The target is an OB domain-containing protein from Thermofilum.

Target sequence: MEIVLDAYLKVRVSEITLESIVSEGPNYYLVVSWKGLKLKTRKVCTVGFVESVSEGSRFTDVILGHEGALVLVRVWPDRSVHDSVAGISAGDAVKVLGTLRVFREQVYISPLVLRKVRPEYISEFVRRIEGDREAIFASLVERMPAGENTLKAGKSI

Starting minibinder sequence: QKEKEFYLEEKGGRYSLYSKNPDDDLDPISARAKSALELPIWLAILARNFGKDTKVIYRSKGKEETLTVAELIKKVDSGEIKVKDFLNQ

The predicted pose of the binder on its target:
């Protein structure tokens, strides 16, 4: 079952891959499979440790790493979030909220929010990913039309 | 722990749920419902993260009232809160 969300879905860095992106018109959507759900969104929320910050003349690239995966965050100089980059260095734990873009087969996040967090927040965030998806699942099971609800067969605990 | 402030704003049958708490390290919720299934999902996420008794400032039709997440879920389930479904177009 697929649900399209207009919300910043909490995801792991490792879930943001080119293979998980679908294009629909001008938009790029991430599709996350979880317990028989397909959660589809163009907006993501994720966390990671800064691997590098590369300032260029056209934009600044921030590479985030978590659990052995990397994601590119690209910051344009005329965006208000650009001021947040000055306080971010390699090794910092950060949270990003943004939209997904694809350029030359490379996925990146165009951030709305990019800010430092306590490192302890990263493990808390990961637990909340599963909690959010459990809440989504429970809500859908409760409210789906009769005869089209296949989620009950795949539900655990 | 600083006071958490959550807002649910209605405009033309569309609902926006968000937080303005400056010290909320556990995630601001920023979501805009386009379907009848979406708003209950966001309220369920809010209830899980902050509890069903969490206060939400509800703004609709020029009025403002403070309700719990549990009360908002009841209003959605009773049909008092109706989300226009834009997914057909």
């Amino acid at each position: 079952m697929e649900i399209v969300l207009d919300a910043y879905l909490k995801v792991r860095v490792s879930e943001i891959t080119l293979e998980s992106i679908v294009s629909e018109g001008p938009n790029y959507y991430l599709v996350v499979s979880w317990k028989g759900l397909k959660l589809k969104t163009r907006k993501v929320c994720t966390v990671g440790f800064v691997e590098s910050v590369s300032e260029g003349s056209r934009f600044t690239d921030v590479i985030l790493g978590h659990e052995g995966a990397l994601v590119l965050v690209r910051v344009w100089p005329d965006r208000s979030v650009h001021d947040s980059v000055a306080g971010i260095s390699a090794g910092d734990a950060v949270k990003v909220l943004g939209t997904l873009r694809v350029f030359r087969e490379q996925v990146y996040i165009s951030p709305l929010v990019l800010r430092k967090v306590r490192p302890e927040y990263i493990s808390e965030f990961v637990r909340r990913i599963e909690g959010d998806r459990e809440a989504i699942f429970a809500s859908l099971v409760e409210r789906m039309p009769a005869g089209e609800n296949t989620l009950k067969a795949g539900k655990s605990i | 722990q600083k006071e958490k402030e959550f807002y649910l704003e209605e405009k033309g049958g569309r609902y926006s749920l968000y937080s303005k708490n400056p010290d909320d390290d556990l995630d601001p919720i920023s979501a805009r419902a386009k379907s009848a299934l979406e708003l209950p999902i966001w309220l369920a996420i809010l209830a899980r993260n902050f509890g069903k008794d969490t206060k939400v400032i509800y703004r609709s039709k020029g009025k403002e009232e403070t309700l719990t997440v549990a009360e908002l879920i009841k209003k959605v389930d009773s049909g008092e809160i109706k989300v226009k479904d834009f997914l057909n177009q």

All structures and effects described here are computational predictions, and none has been confirmed by experiment.

## Variant 1

The starting design, the initial reference, receives D25A, A31F and I41A. Binder D25 forms a salt bridge with target R118, A31 rests against target A7, and helical I41 packs against target I136 and L140. In this variant, the binder's predicted hold is much weaker. No reliable pose emerges. Removing hydrophobic bulk at 41 or crowding position 31 could be responsible.

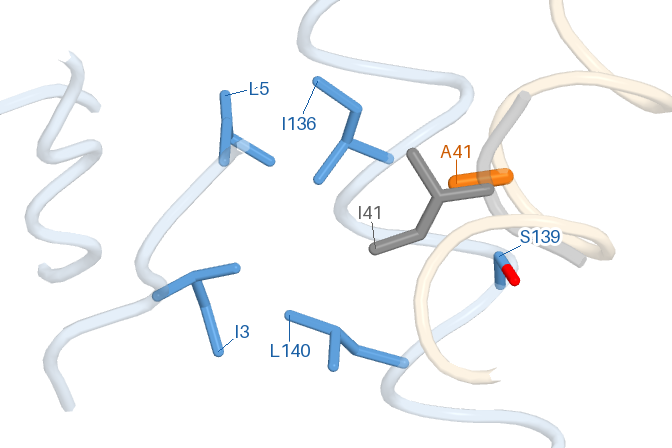
I41A near target I136 and L140, with the old side chain gray, the new one orange and target residues blue. Here and below, any dashes link polar atoms that lie close in one sampled model; some don't hold up in repeat predictions, and the text doesn't count them.

## Variant 2

R14Y, D27N and N49K come next. Binder R14 lacks a stable target contact, loop residue D27 pairs with target K10 and K95 and hydrogen-bonds to Y121, and helical N49 hydrogen-bonds to target R128 and D132. Predicted binding is weakened relative to the reference. N27 hydrogen-bonds to K95 but forms no salt bridges, while K49 pairs with D132 and leaves R128. Neutralizing an acid beside target lysines may contribute.

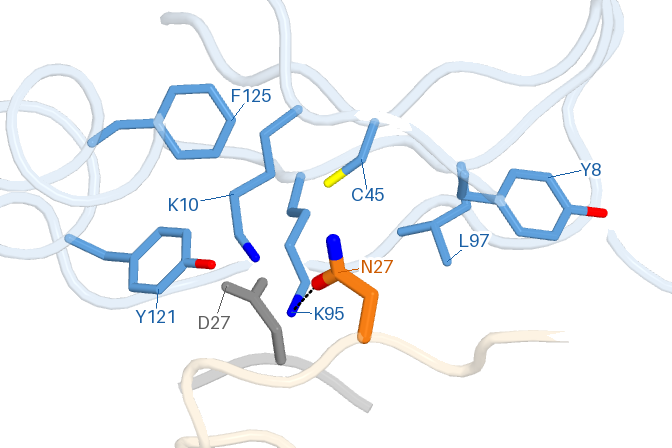
D27N near target K10, K95, L97 and Y121.

## Variant 3

This variant combines R14L, R32Q, I41L and R48A. Binder strand residue R32 shares a backbone hydrogen bond with target D6, I41 covers target I136 and L140, and R48 engages target G131 and E134. Predicted binding goes down. The pose shifts, and although L41 preserves the packing, Q32 only grazes D6 and A48 cannot bridge to E134. These polar losses are a plausible cause.

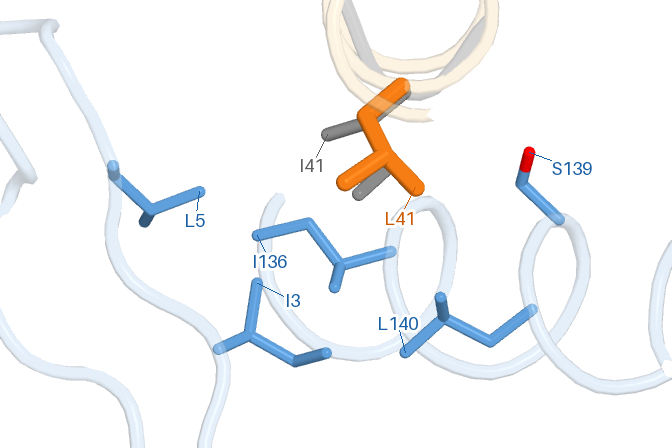
I41L near target I136 and L140.

## Variant 4

R14I, R32D and R48F revisit the noncontacting binder R14 and the arginines that engage target D6 and E134. The modelled hold on the target is much weaker. F48 lies against target R128 and G131 without a salt bridge, and D32 loses the backbone bond to D6. An acid probably sits poorly beside another acid, although its effect is not isolated.

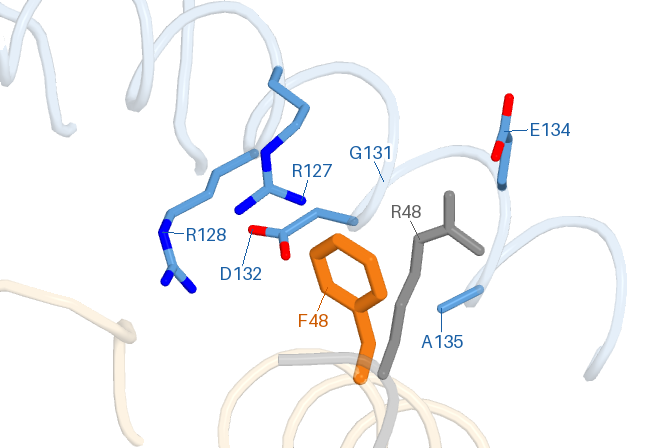
R48F near target R128, G131 and E134.

## Variant 5

The substitutions are L26E, S30M and L37F. Binder loop residues L26 and S30 respectively brush target Y121 and R128 and rest on target Y8, while helical L37 packs against target L140. Computed binding is weakened relative to the reference. E26 gains a salt bridge with R128, but the pose shifts, M30 leaves Y8, and both F37 and binder I41 lose L140. The lost packing may outweigh the new charge pair.

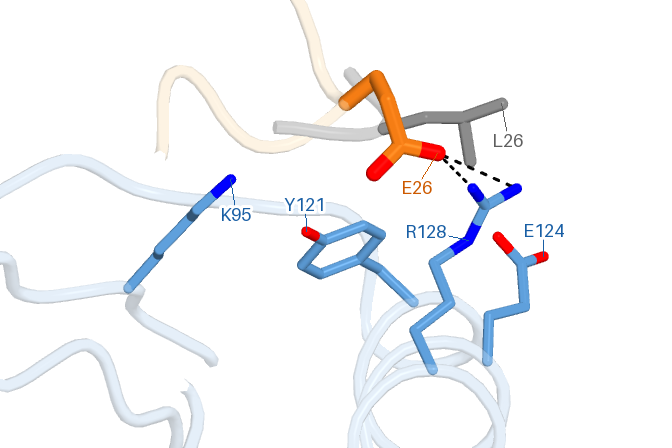
L26E near target Y121 and R128.

## Variant 6

L26R, A44I, N49Q and I73V are applied together. Binder L26 lies near target R128, A44 near target A135 and S139, and I73 near target R143, while N49 hydrogen-bonds to target R128 and D132. Predicted binding drops sharply. With no dependable pose, explanations are tentative: I44 may crowd the facing helices, or R26 may repel R128.

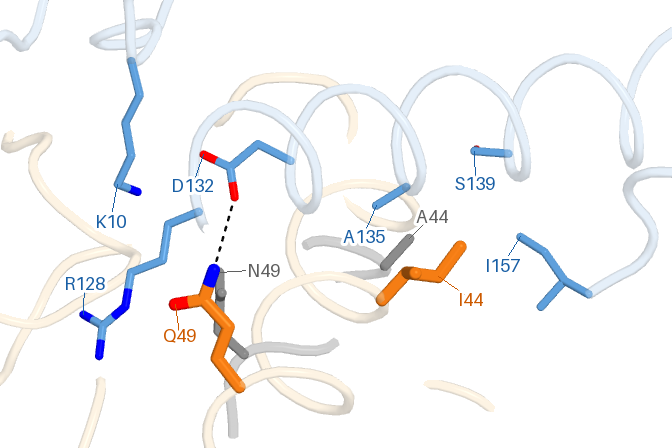
N49Q and A44I near target R128, D132, A135 and S139.

## Variant 7

This variant carries D24K, P40L and W42Y. Binder D24 skims target R115, while helical P40 and W42 pack against target R143 and A7, respectively. The binder's predicted hold is much stronger, and all three substitutions enter the reference.

Y42 retains A7, reaches target L5 and hydrogen-bonds to the backbone of target D6. L40 still packs against R143, and K24 remains peripheral. Tyrosine plausibly suits this site by offering a ring for packing and a hydroxyl for the exposed backbone, while replacing proline may steady the binder helix. The gain belongs to the set, and comes despite lost salt bridges from binder D25 and K34.

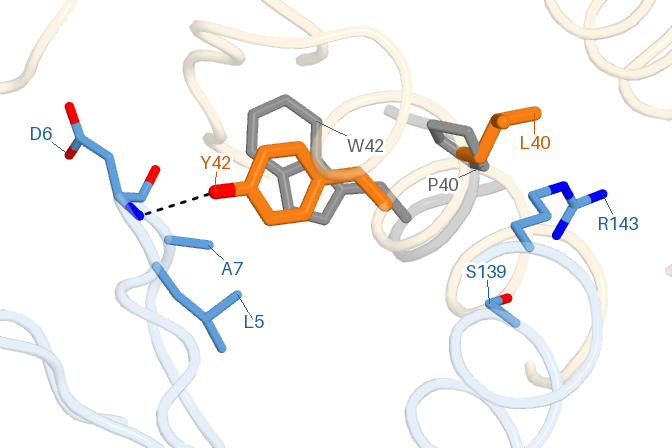
W42Y and P40L near target L5, D6, A7 and R143.

## Variant 8

K2E, D25A, A36P and N49Q follow. Of these binder positions, only N49 has a stable target contact in the reference, a hydrogen bond to D132. Predicted binding is weakened by comparison. The longer Q49 loses that bond, suggesting that reach matters here. Proline at helical position 36 could also disturb the binder without touching the target.

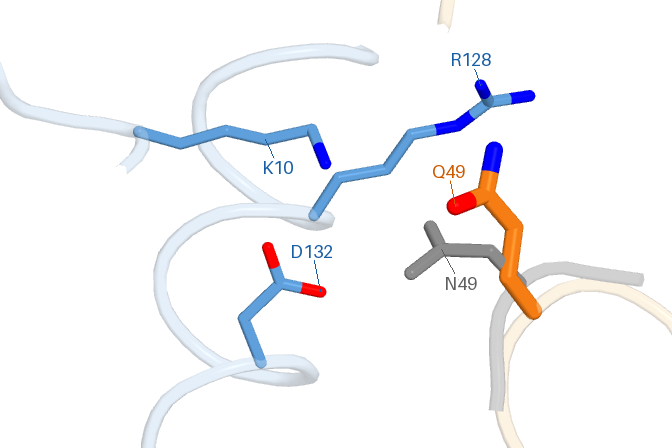
N49Q near target K10, R128 and D132.

## Variant 9

A31D, L37E, Y42F and N49R alter binder residues that contact target A7, L140, the L5–A7 stretch and D132, respectively. Computed binding falls steeply. The pose shifts and binder R32 loses its backbone bond to target D6. D31 disengages, F42 keeps only A7, E37 places charge against target I3 and L140, and R49 approaches the similarly charged target R128. Any of these mismatches could contribute.

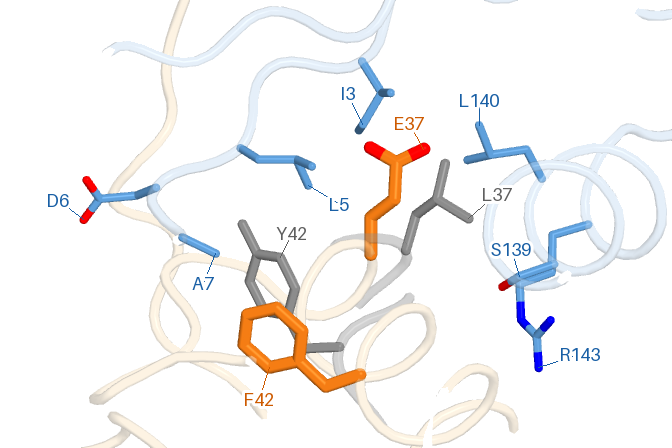
L37E and Y42F near target I3, L5, D6, A7 and L140.

## Variant 10

The next set is K24Q, L37F and L40D. Binder K24 lies near target R115, while L37 and L40 pack against target L140 and R143. The predicted hold is much weaker. Yet Q24 gains a backbone hydrogen bond with R115, F37 broadens its packing, and D40 forms a salt bridge with R143. The contacts do not explain the decline, though aspartate's poor helix propensity might play a part.

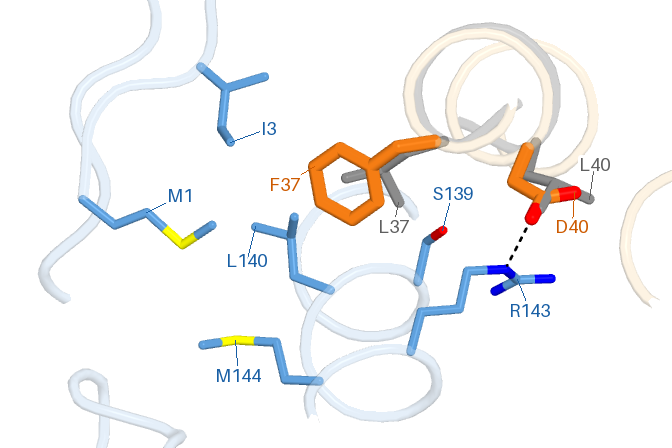
L37F and L40D near target I3, L140 and R143.

## Variant 11

D27E, A31L, Y42F and D77P are combined. Binder D27 has no stable target contact in this reference, A31 touches target A7, Y42 engages target L5–A7, and D77 pairs with target R143. Predicted binding is greatly weakened relative to the reference. No pose is well supported. Removing the tyrosine hydroxyl, or replacing a paired helical acid with proline, could be costly.

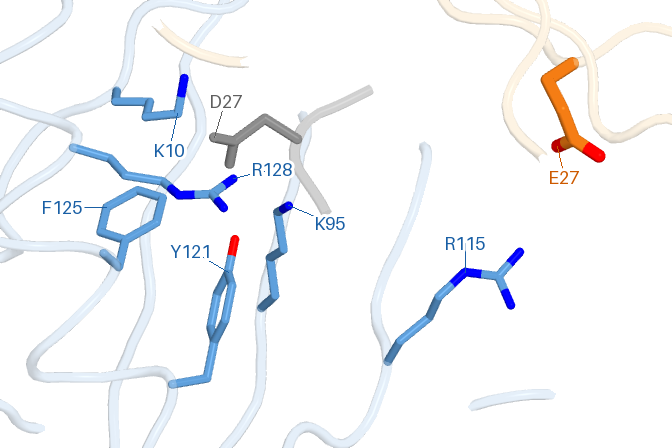
D27E, laid onto the earlier design's pose, near target K10, K95 and R115.

## Variant 12

This variant introduces R32V, Y42E and I45S. Binder R32 now adds a salt bridge to its backbone bond with target D6, Y42 lies along target L5–A7, and I45 packs against target D132 and I136. Modelled binding goes down sharply, and the pose is uncertain. E42 and S45 both surrender nonpolar surface, which probably undermines the central packing.

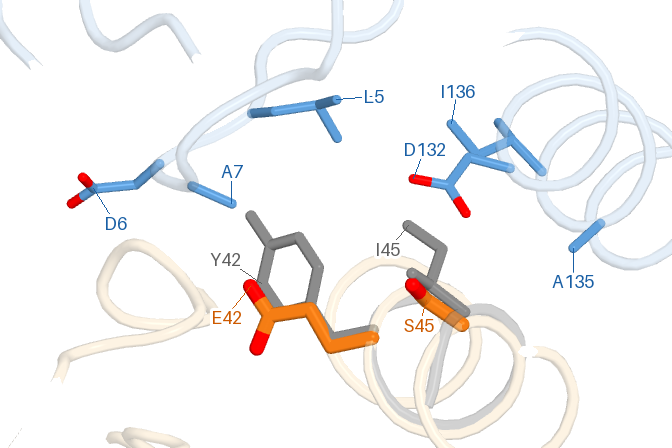
Y42E and I45S, laid onto the earlier design's pose, near target L5, D6, A7, D132 and I136.

## Variant 13

D27T, R32D and D77R affect the noncontacting binder D27 and the salt bridges to target D6 and R143. The binder's computed hold is much weaker. D32 retains a backbone bond but sets negative charge beside D6. R77 pairs with target E142 instead of R143, and binder L40 also loses R143. The charge reversals are likely contributors.

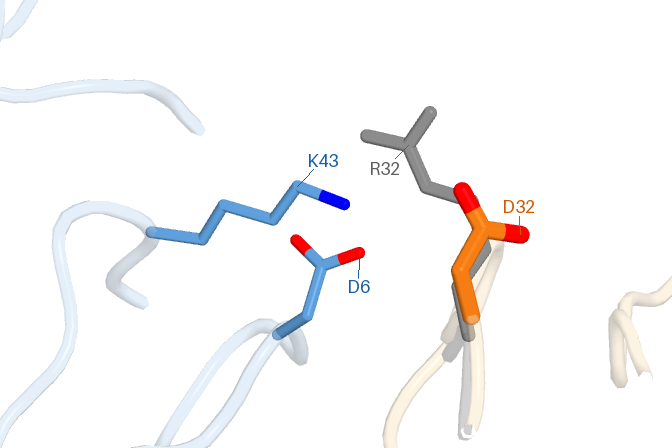
R32D near target D6 and K43.

## Variant 14

The substitutions are P28L, L37M, Y42V and N49I. Binder P28 grazes target K95, L37 covers target L140, Y42 engages target L5–A7, and N49 bonds to target D132. Predicted binding is greatly weakened relative to the reference. No credible pose results. Neither V42 nor I49 can donate a side-chain hydrogen bond, which offers one explanation.

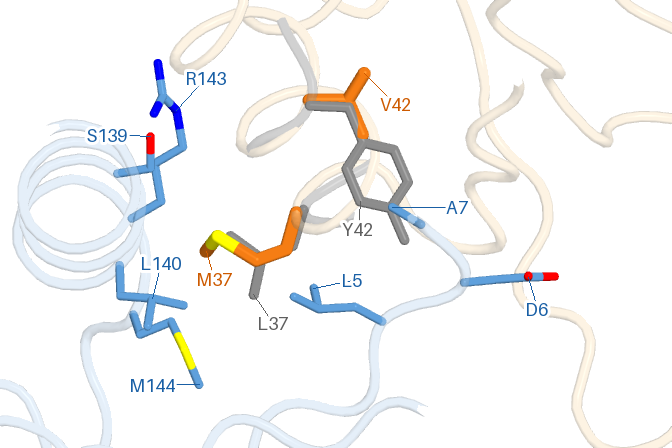
L37M and Y42V, laid onto the earlier design's pose, near target L5, D6, A7 and L140.

## Variant 15

D25A, S30T, A31F and I73M are tested together. Binder S30 and A31 rest against target Y8 and A7, whereas D25 and I73 contribute little contact. Predicted binding falls markedly. F31 still meets A7, but T30 leaves Y8 and binder R32 loses its backbone bond to target D6. Added bulk may push the binder strand out of position.

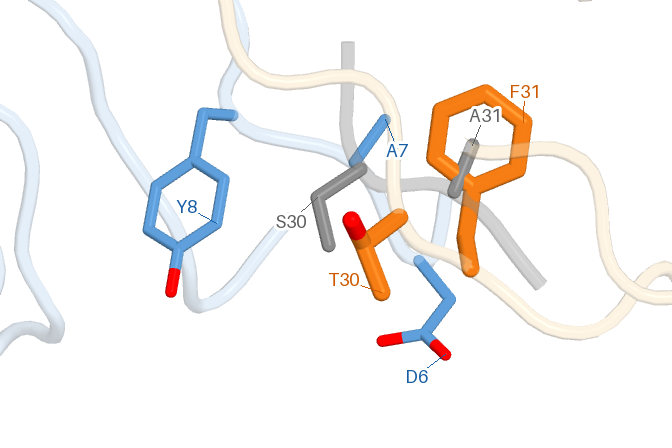
S30T and A31F near target D6, A7 and Y8.

## Variant 16

This variant carries K24R, L26G, A44G and I45F. Binder K24 and A44 lightly touch target R115 and A135, L26 has a backbone hydrogen bond with target K95, and I45 packs against target D132 and I136. The modelled hold is much weaker. F45 keeps both partners, but G26 loses its bond, G44 disengages and binder N49 releases D132. The glycines may loosen the binder, or the ring may displace its helix.

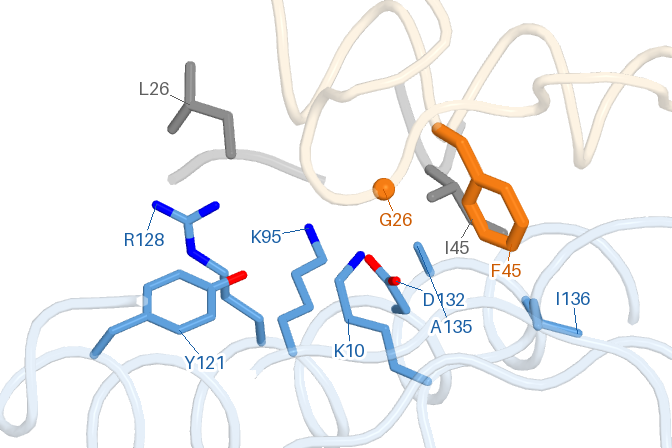
I45F and L26G near target K95, D132 and I136.

## Variant 17

D23E, L26P, P28F and E38I mainly alter the binder loop. D23 has no stable target contact, L26 bonds to target K95, P28 grazes that same lysine, and helical E38 skims target V4–D6. Predicted binding is improved relative to the reference, and all four substitutions are carried forward.

E23 gains a backbone hydrogen bond with target R115, P26 packs against target L97, and binder I29 and A44 settle against target L112 and A135. F28 and I38 make little direct contact, and binder A31 and Y42 lose packing on target A7 and L5, respectively. The relocated proline may shape the loop to cover the hydrophobic patch at L97 and L112.

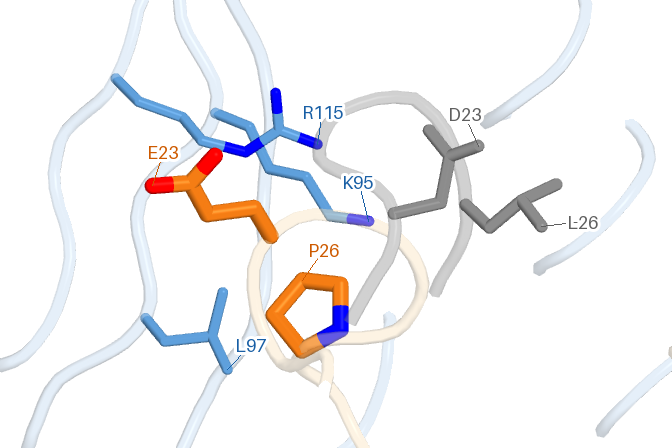
L26P and D23E near target K95, L97 and R115, with the old binder laid onto the new pose.

## Variant 18

S30A, A31S and I38L are modest changes. Binder S30 and A31 lightly touch the target around D6 and A7, and I38 brushes target I3–L5. Predicted binding goes down. S31 packs against A7, but binder A44 and I45 lose their packing on target A135 and D132. The local contacts do not explain this, although the helix may sit differently.

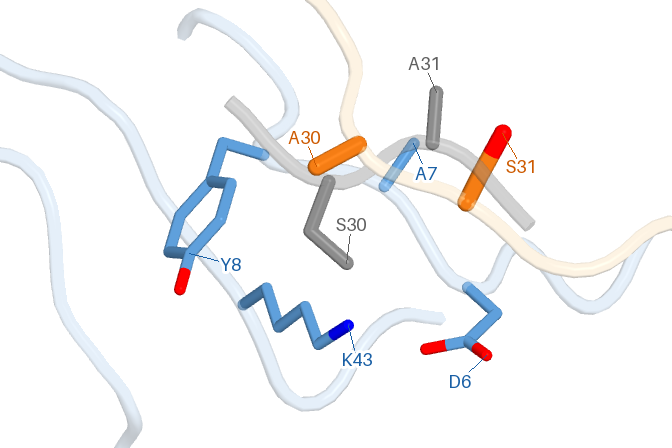
S30A and A31S near target D6, A7, Y8 and K43.

## What the target favors

The best design is variant 17, which adds D23E, L26P, P28F and E38I to D24K, P40L and W42Y. Its modelled interface is confident, and its predicted binding is far better than that of the starting design.

Final sequence: QKEKEFYLEEKGGRYSLYSKNPEKDPDFISARAKSALILLIYLAILARNFGKDTKVIYRSKGKEETLTVAELIKKVDSGEIKVKDFLNQ

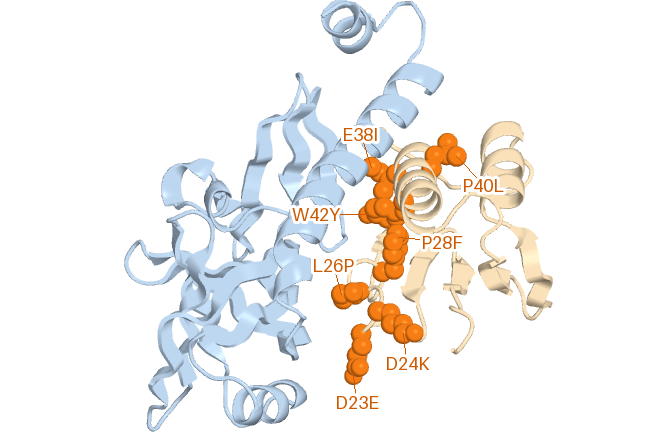
The final complex, with the target pale blue, the binder pale orange and side chains that differ from the start as orange spheres.

Because substitutions always come in groups, individual preferences remain inferences. The predictions favor a binder helix with an aliphatic face: L37, I41 and I45 cover target L140 and I136, L40 lies against target R143, and a small A44 fits beside target A135. Polar groups border this face, with binder R48 and N49 meeting target E134 and D132, and D77 on a second helix pairing with R143.

Along target D6 and A7, the predictions favor the backbone hydrogen bond from binder R32, a small residue at 31, and tyrosine at 42 for its ring and hydroxyl. In the binder loop, P26 and I29 provide nonpolar cover for target L97 and L112, while D27 pairs with target K10 and E23 has a backbone bond with target R115.

The predictions disfavor sets that place an acid at binder position 32, enlarge 31, remove hydrophobic bulk from 41 or 45, or replace Y42, R48 or N49. An added salt bridge does not by itself ensure better predicted binding, and preserving the helical packing and backbone pairing appears to be the safer course.